A binder to this site on a MerR family transcriptional regulator from Ideonella faces a mixed chemical problem. The surface is largely loop, with short helical stretches, and its aromatic and aliphatic side chains lie among several carboxylates and an arginine. Covering the nonpolar patches means also accommodating the charges beside them.

Target sequence: MSRHITTFEAWLSLDEFCRVGALSPDWVRSRLSTGLLQAVAGEAAECFDAAMLQRACRMAALERDFDAVPELAALVADLETEISRLRARLQHLGWEDASETDAQ

The starting binder was an antibody Fv, with heavy (HC) and light (LC) variable domains each numbered sequentially.

Starting design: VH: QVQLVQSGAEVKETGESLNISCKVSGNSSTDYLISWVRQMPGNGLEWMGRIALDGSNTNYRPSFQGHVTISADKSTSTAYLQWRSLKASDTAMYYCARHQGYRVDGKVYSGTLYIWGQGTMVTVSS VL: EIVMTQSPLTLPVTPGAPASISCRSSQSLQFGENVYLLDWYLQKPGQSPQLLIYLADFRASGVPDRFSGSGSGTDFTLKISRVEAEDVGVYYCMQRLKPTDFGQGTRLEIK

Folding the sequences together gives this model.
């Protein structure tokens, strides 16, 4: 939920999403129908934010490279995103000494 | 086939009000955004603002906010650009353009400007 | 508001020669990994603008393959491999990350 209704956020259309992600429209529609991908909220919206683009590309790669079933690909993509989020938070909390030690 | 048809050229004096229109015609969804773009004589394109046809999600370039009013009428598929008091510096070509994209509840969609109106020349004499 | 700066502002080109137009933004136009919300438009004399390139490097429908776009972050380029007489006009880059800003335009001329 946006705290600032006047705040602008950019999105991609379905065509742009598919072209940038090298995703087939049928694949994307299939994952939308099962809820494994989500468009930005709206009645006619087939628009996608950057997070969903990253997730979709990761899912497609996992399905292609590991023959993962779609539900597993989605779970792995979500876990990887959470790991990245947690690592970024740890770095923000000032693990500079650990970083210098690791670099040496 | 979607077209944007703008109202005719206007010759006005400073201080007068003006309302120019941009009507969407052809087979199209009513869920899209219309931008207004100004082109002063001999100059480049300036984005002025945009609106969804249901009147929601109005967004202005700061320099135009308060100087013009952008509005829409969903029932007629028409967007409007309005001045309460014209200035000589308002002399320009005004284009409407439709964003490629869809309405999104409470948020603004930004797509390409893939369909443009023919332009409305506004001339303001002092 | 993102300042969009084009160079050159006027570009005289011999027919058949290549042309290159630069566009620089005051902020990164990155949307996602390797995705940039930068489009190119052409306004031919006496006409409304028309879309040429979207997302930095995708050609719009019907645009000849002699047109190509490239770039990342804040630096973008539009190239025409062999300029034809019909390519005359003013080229604008446009950012659509926060809401929308055009560059000042590059006038392509045949000399």
């Amino acid at each position: 939920m946006s705290r600032h209704i006047t705040t602008f956020e950019a999105w991609l259309s379905l065509d742009e999403f598919c072209r940038v992600g090298a995703l087939s429209p049928d694949w994307v529609r299939s994952r939308l129908s099962t809820g494994l991908l989500q468009a930005v909220a709206g009645e006619a919206a087939e628009c996608f934010d950057a997070a969903m683009l990253q997730r979709a590309c990761r899912m497609a790669a996992l399905e292609r490279d590991f023959d993962a079933v779609p539900e597993l690909a989605a779970l792995v993509a979500d876990l990887e995103t959470e790991i990245s989020r947690l690592r970024a938070r740890l770095q923000h909390l000032g693990w500079e000494d650990a970083s210098e030690t690791d670099a040496q | 086939q979607v077209q944007l048809v703008q109202s005719g050229a206007e010759v006005k004096e400073t201080g007068e009000s003006l309302n120019i229109s941009c009507k969407v015609s052809g087979n199209s969804s009513t869920d899209y955004l219309i931008s207004w773009v100004r082109q002063m004589p001999g100059n480049g394109l300036e984005w002025m603002g945009r609106i969804a046809l249901d009147g929601s999600n109005t967004n202005y370039r700061p320099s135009f906010q308060g100087h013009v009013t952008i509005s829409a009428d969903k029932s007629t598929s028409t967007a409007y650009l309005q001045w309460r008091s014209l200035k000589a510096s308002d002399t320009a070509m005004y284009y409407c353009a439709r964003h490629q994209g869809y309405r999104v509840d409470g948020k603004v969609y930004s797509g390409t400007l893939y369909i443009w109106g023919q332009g409305t020349m506004v001339t303001v004499s002092s | 508001e993102i300042v969009m700066t084009q160079s050159p502002l006027t570009l005289p080109v011999t027919p058949g020669a290549p042309a290159s137009i630069s566009c620089r933004s005051s902020q990164s136009l990155q949307f996602g990994e390797n995705v940039y919300l930068l489009d190119w438009y052409l306004q031919k004399p006496g006409q409304s603008p028309q879309l040429l390139i979207y997302l930095a490097d995708f050609r719009a429908s019907g645009v000849p393959d002699r047109f190509s776009g490239s770039g990342s972050g804040t630096d973008f380029t539009l190239k025409i491999s062999r300029v034809e007489a019909e390519d005359v006009g003013v080229y604008y880059c446009m950012q659509r990350l926060k809401p929308t800003d055009f560059g000042q335009g590059t006038r392509l001329e045949i000399k």

All structures and binding effects described here came from computation, not experiment. Each mutant was built on and compared with the best design up to that point, called the template.

## Mutant 1: HC Ser110

Changing HC Ser110 to Val, in CDR-H3, was predicted to impair binding. The serine had only grazed target Phe8 and Trp11, and with valine the complex could not be modelled reliably. Such marginal contacts did not explain the result, and the starting design remained the template.

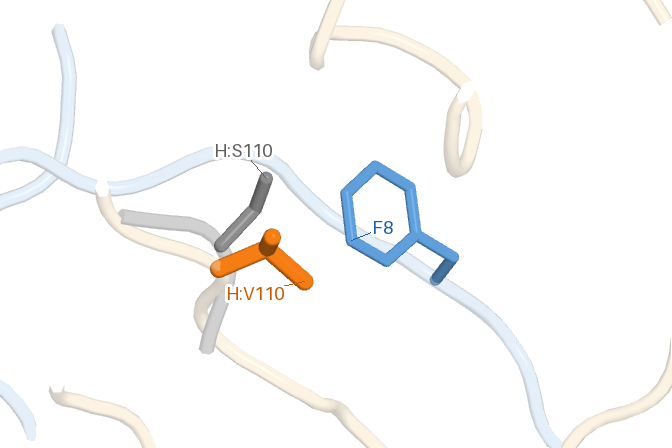
HC Ser110 to Val beside target Phe8, with the old side chain in gray, the new one in orange and the target in blue. Dashes in these pictures mark polar contacts in a single prediction; only those that persist from model to model count as bonds in the text.

## Mutant 2: LC Leu55

LC Leu55 to Tyr, in CDR-L2, was predicted to weaken binding greatly. Leucine had rested against target Leu12 and Glu16, whereas the tyrosine mutant had no dependable binding pose. The longer, rigid ring may not have fitted a space suited to a compact aliphatic group. Leucine was retained.

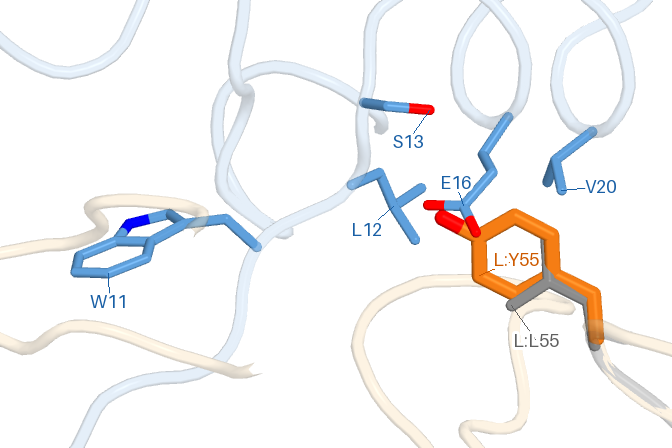
LC Leu55 to Tyr, laid onto the template's pose, with target Trp11, Leu12, Ser13, Glu16 and Val20.

## Mutant 3: HC Tyr102, LC Tyr54 and LC Arg96

The combination of HC Tyr102 to Arg, LC Tyr54 to Trp and LC Arg96 to Gly scored far below the template. In CDR-H3, Tyr102 had lain against target Cys47. The LC framework residue Tyr54 had contacted target Glu16 and hydrogen-bonded to target Arg19, while Arg96, in CDR-L3, had formed a salt bridge with that same glutamate.

The mutant's placement was too uncertain to assign new contacts. Tryptophan lacks the phenolic hydroxyl and glycine cannot pair with a carboxylate, so lost polar interactions were a plausible cause, although no single change could be blamed. All three were discarded.

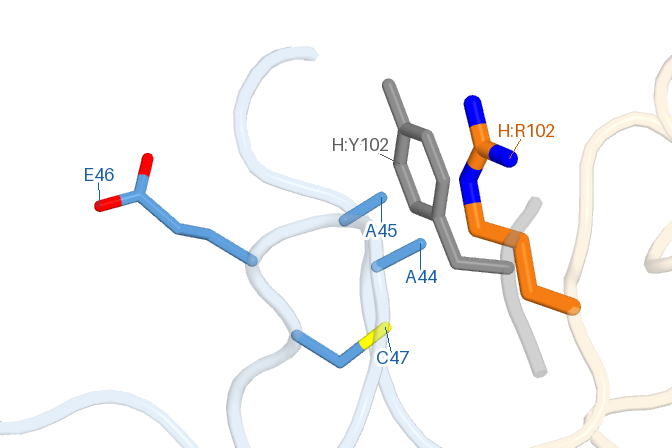
HC Tyr102 to Arg with target Ala44, Ala45, Glu46 and Cys47.

## Mutant 4: LC Tyr54, Arg96 and Pro99

Together, LC Tyr54 to Asn, Arg96 to Ile and Pro99 to Val were predicted to be strongly deleterious. No reliable pose emerged. Asparagine may have been too short to replace the tyrosine at target Glu16 and Arg19, and isoleucine offered no charge for the salt bridge. Pro99, in CDR-L3, had only brushed target Phe8 but might have shaped its loop. The effects could not be separated, and the template was kept.

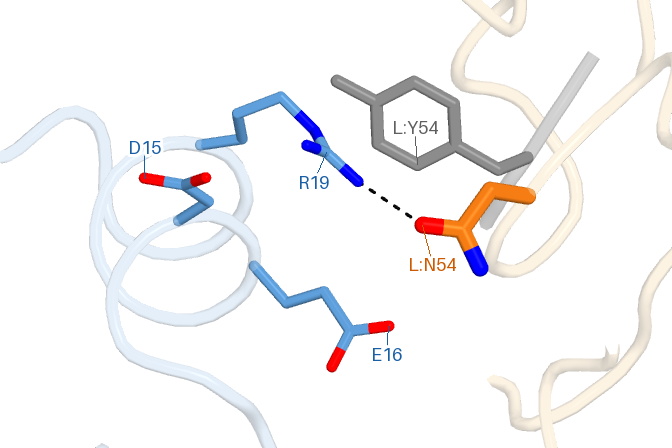
LC Tyr54 to Asn with target Asp15, Glu16 and Arg19.

## Mutant 5: HC Arg103

With HC Arg103 changed to Tyr, in CDR-H3, the modelled interface improved. The arginine's salt bridge to target Glu43 was lost, and the tyrosine made only slight contact with target Thr6. Elsewhere, HC Val104 left target Val40, HC Asn57 gained a hydrogen bond to target Thr6, and the backbone of HC Gly106 formed hydrogen bonds with target Thr7, including to its main chain.

The benefit therefore seemed indirect, perhaps arising as CDR-H3 settled against the target's N-terminal segment. This mutant became the template.

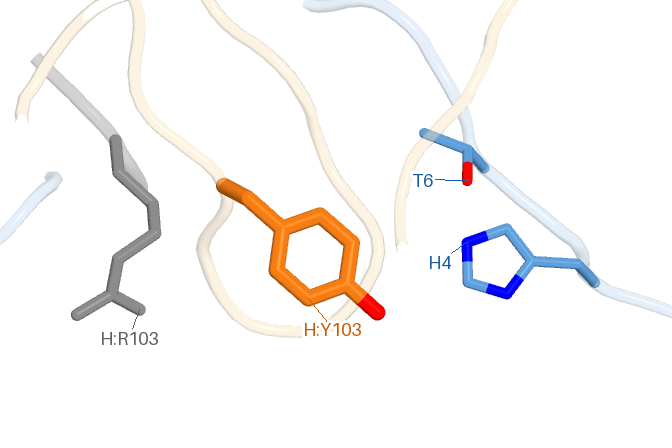
HC Arg103 to Tyr with target His4 and Thr6, the previous binder laid onto the new pose.

## Mutant 6: LC Arg96

LC Arg96 to Tyr was predicted to impair binding severely and was not adopted. Tyrosine could not reproduce the salt bridge to target Glu16, and the mutant lacked a well-defined pose. Unlike mutants 3 and 4, this one isolated position 96. Glycine, isoleucine and tyrosine differ widely in size but are all uncharged, which suggested that the positive charge mattered.

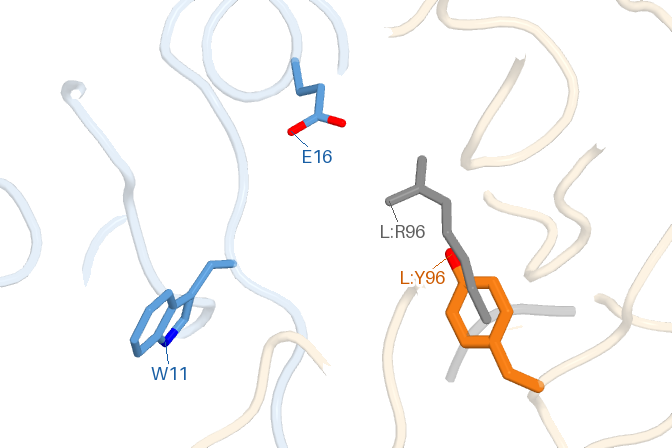
LC Arg96 to Tyr with target Trp11 and Glu16.

## Mutant 7: HC Val104

The conservative CDR-H3 change HC Val104 to Ile scored far below the template. Valine had been only lightly in contact with target Ala41, yet the isoleucine mutant could not be positioned with any certainty. The contacts did not account for so large an effect from one added methylene group. Valine stayed.

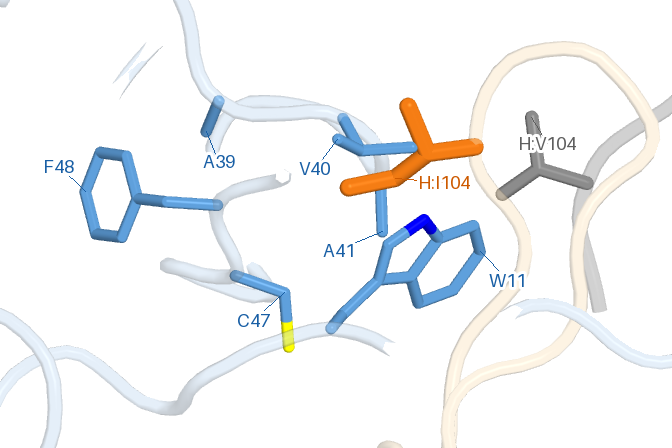
HC Val104 to Ile, laid onto the template's pose, with target Trp11, Ala39, Val40, Ala41, Cys47 and Phe48.

## Mutant 8: HC Gln100, Val108 and Tyr109

HC Gln100 to Glu, Val108 to Gly and Tyr109 to Ser, all in CDR-H3, were jointly predicted to strengthen binding. Where glutamine had just reached target Ser13, glutamate hydrogen-bonded to it, despite lying near the like charges of target Asp15 and Glu16. Val108 had contacted target Thr6 and paired its backbone with those of target Thr7 and Glu9, whereas glycine merely skirted target Trp11 and Cys47. Ser109 kept the tyrosine's contact with target Trp11 and added target Ser13.

The pose shifted. HC Lys107 came to rest on target Ala41, HC Tyr102 left target Cys47, and HC Gly106 lost its bonds to target Thr7. Smaller side chains and a more flexible backbone may have let the loop reseat near target Ser13, but credit could not be divided. All three changes entered the template.

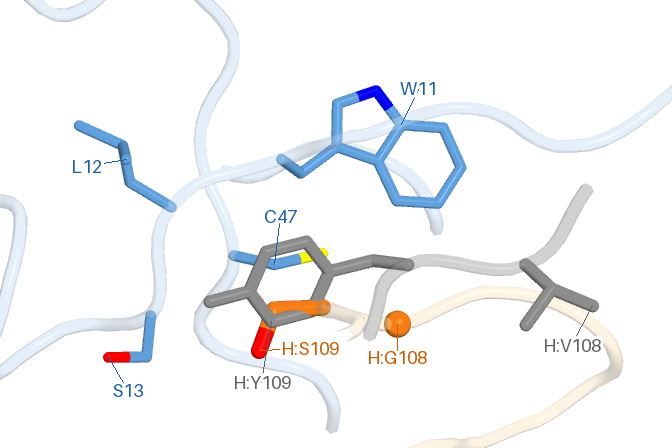
HC Tyr109 to Ser and Val108 to Gly with target Trp11, Leu12, Ser13 and Cys47, the previous binder laid onto the new pose.

## Mutant 9: HC Glu100, Gly108 and Ser109

When HC Glu100 to Arg was combined with Gly108 to Val and Ser109 to Tyr, the modelled interface deteriorated sharply. Arginine lay against target Trp11, replacing the hydrogen bond to target Ser13. The restored valine met target Thr6 and Phe8 and regained its backbone pairing, and the restored tyrosine covered target Glu9, Trp11 and Val40.

As the pose moved, HC Tyr102 and Val104 reached target Ala41 and HC Tyr103 engaged target Thr6, while HC Lys107 lost target Ala41 and HC Ser110 lost target Phe8. More extensive packing and the removal of a repulsive charge apparently did not compensate for abandoning the template's arrangement. None of these changes was kept.

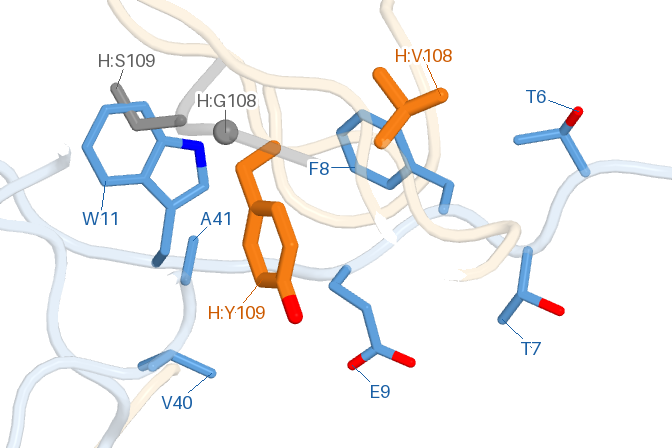
HC Ser109 to Tyr and Gly108 to Val with target Thr6, Thr7, Phe8, Glu9, Trp11, Val40 and Ala41, the template laid onto the new pose.

## Mutant 10: HC Tyr102

HC Tyr102 to Glu was predicted to be beneficial. In the template, the tyrosine no longer had a stable partner on the target. Glutamate lay against target Ala45 and hydrogen-bonded to the backbone of target Glu46. A carboxylate is a good acceptor for a main-chain amide, and this bond presumably outweighed repulsion from the Glu46 side chain. The change was carried forward.

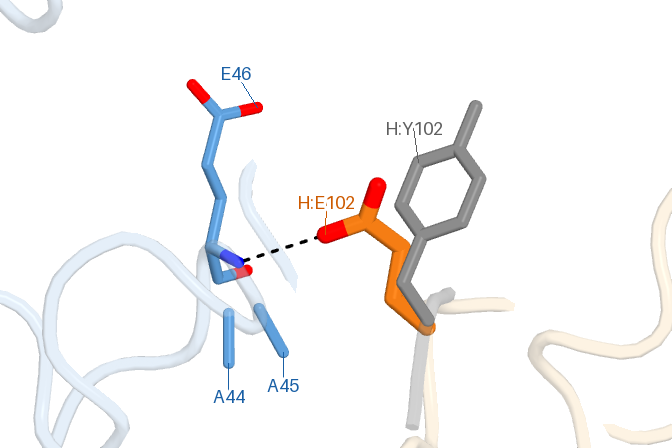
HC Tyr102 to Glu with target Ala44, Ala45 and Glu46.

## Mutant 11: HC Val104

Changing HC Val104 to Asp was predicted to weaken binding markedly. Valine had by now settled against target Ala44, but aspartate found no lasting contact. The pose shifted, taking HC Glu100 away from target Ser13, Asp15 and Glu16. New packing of HC Asn59 on target Phe8, LC Tyr54 on target Glu16 and LC Leu55 on target Leu12 did not offset this.

Since nonpolar isoleucine had also fared poorly, this position probably depended on valine's size and shape as well as its hydrophobicity. The template was unchanged.

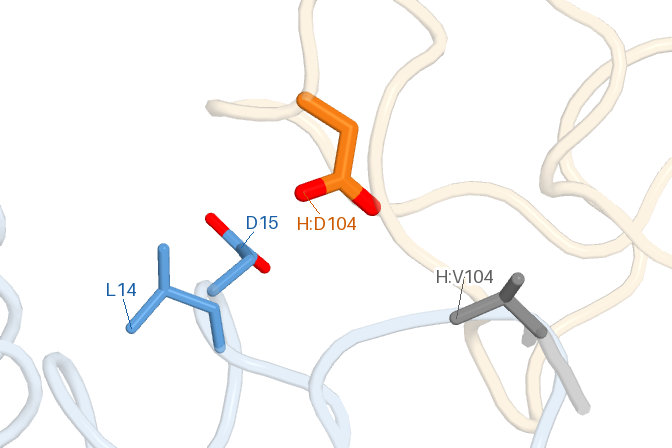
HC Val104 to Asp with target Leu14 and Asp15, the template laid onto the new pose.

## Mutant 12: LC Phe31

LC Phe31 to Met, in CDR-L1, scored below the template. The ring had spanned target Ala10, Trp11, Leu12, Asp49 and Ala50. Methionine preserved these contacts except the one with Ala50. A slender, flexible chain probably filled this patch less completely than a flat ring, and phenylalanine was kept.

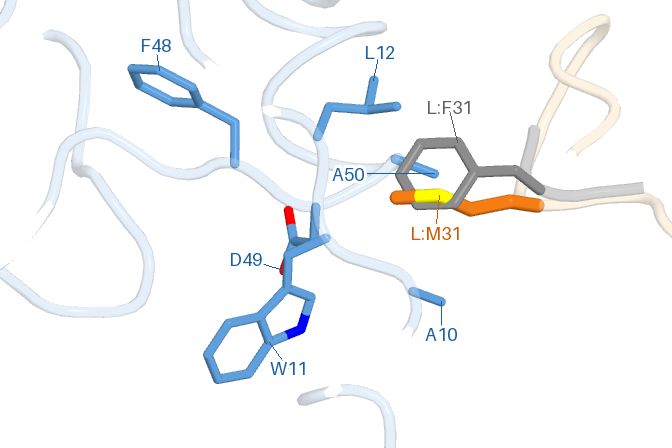
LC Phe31 to Met with target Ala10, Trp11, Leu12, Phe48, Asp49 and Ala50.

## Mutant 13: HC Ser110

On the current template, HC Ser110 to Val was predicted to be neutral. The serine had lain against target Phe8, whereas valine contacted target Glu9 and formed a backbone hydrogen bond with it. LC Leu37 also reached target Ala10. The same change had been deleterious in mutant 1, so its predicted effect evidently depended on the surrounding loop. With no net gain, serine remained.

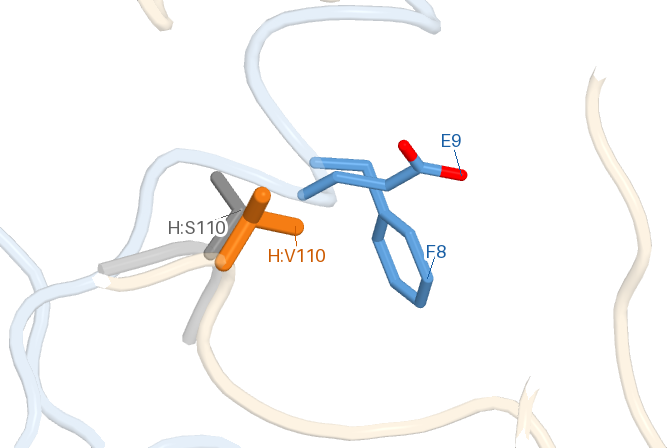
HC Ser110 to Val with target Phe8 and Glu9.

## Mutant 14: LC Pro99

LC Pro99 to Gly left predicted binding essentially unchanged. Proline had no persistent contact with the target. Glycine came just within reach of target Phe8, while HC Ser110 lost its hold on that ring. The position appeared peripheral, and the change was not adopted.

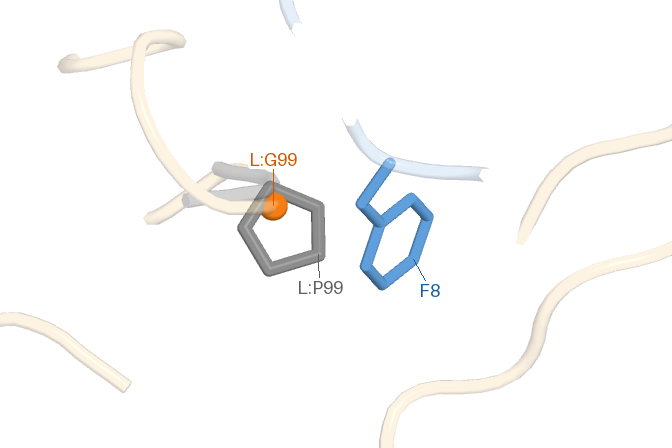
LC Pro99 to Gly with target Phe8.

## The final design

The best design overall was mutant 10, which scored far above the start, with a modelled interface of moderate confidence. It carried HC Gln100 to Glu, Tyr102 to Glu, Arg103 to Tyr, Val108 to Gly and Tyr109 to Ser, all in CDR-H3.

Final design: VH: QVQLVQSGAEVKETGESLNISCKVSGNSSTDYLISWVRQMPGNGLEWMGRIALDGSNTNYRPSFQGHVTISADKSTSTAYLQWRSLKASDTAMYYCARHEGEYVDGKGSSGTLYIWGQGTMVTVSS VL: EIVMTQSPLTLPVTPGAPASISCRSSQSLQFGENVYLLDWYLQKPGQSPQLLIYLADFRASGVPDRFSGSGSGTDFTLKISRVEAEDVGVYYCMQRLKPTDFGQGTRLEIK

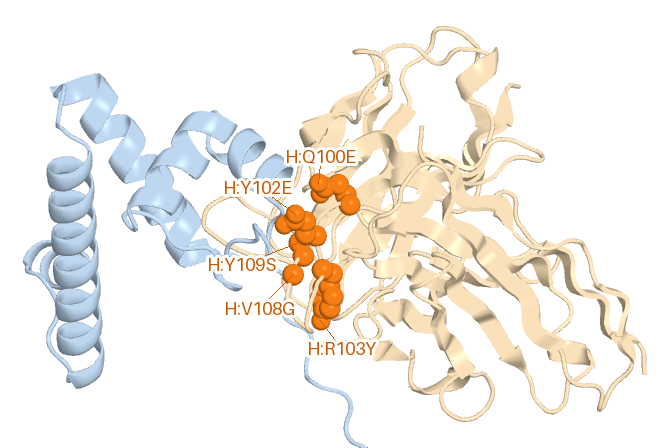
The whole final complex, with the target in pale blue, the binder in pale orange and side chains that differ from the start as orange spheres.

## What the target wants

The predictions favored preserving the LC contacts: a positive charge at position 96 for target Glu16, an aromatic ring at 31 across the patch around target Trp11, and a compact leucine at 55. LC Tyr54 and Phe58 also engaged the helix bearing target Arg19 and Val20, although neither was tested alone.

In CDR-H3, the predictions favored valine at 104 against target Ala44, tyrosine over arginine at 103, and a glutamate at 102 that could reach the backbone of target Glu46. Glu100, Gly108 and Ser109 were favored as a set, near target Ser13. HC Arg50 and Ser110 covered target Phe8, and HC Lys107 met target Ala41.

The models argued against neutralizing LC Arg96, enlarging LC Leu55, replacing the LC Phe31 ring, altering HC Val104, or restoring bulk at HC 108 and 109 alongside arginine at 100. Acidic side chains were favored on this acidic surface only where they found a hydrogen-bonding partner.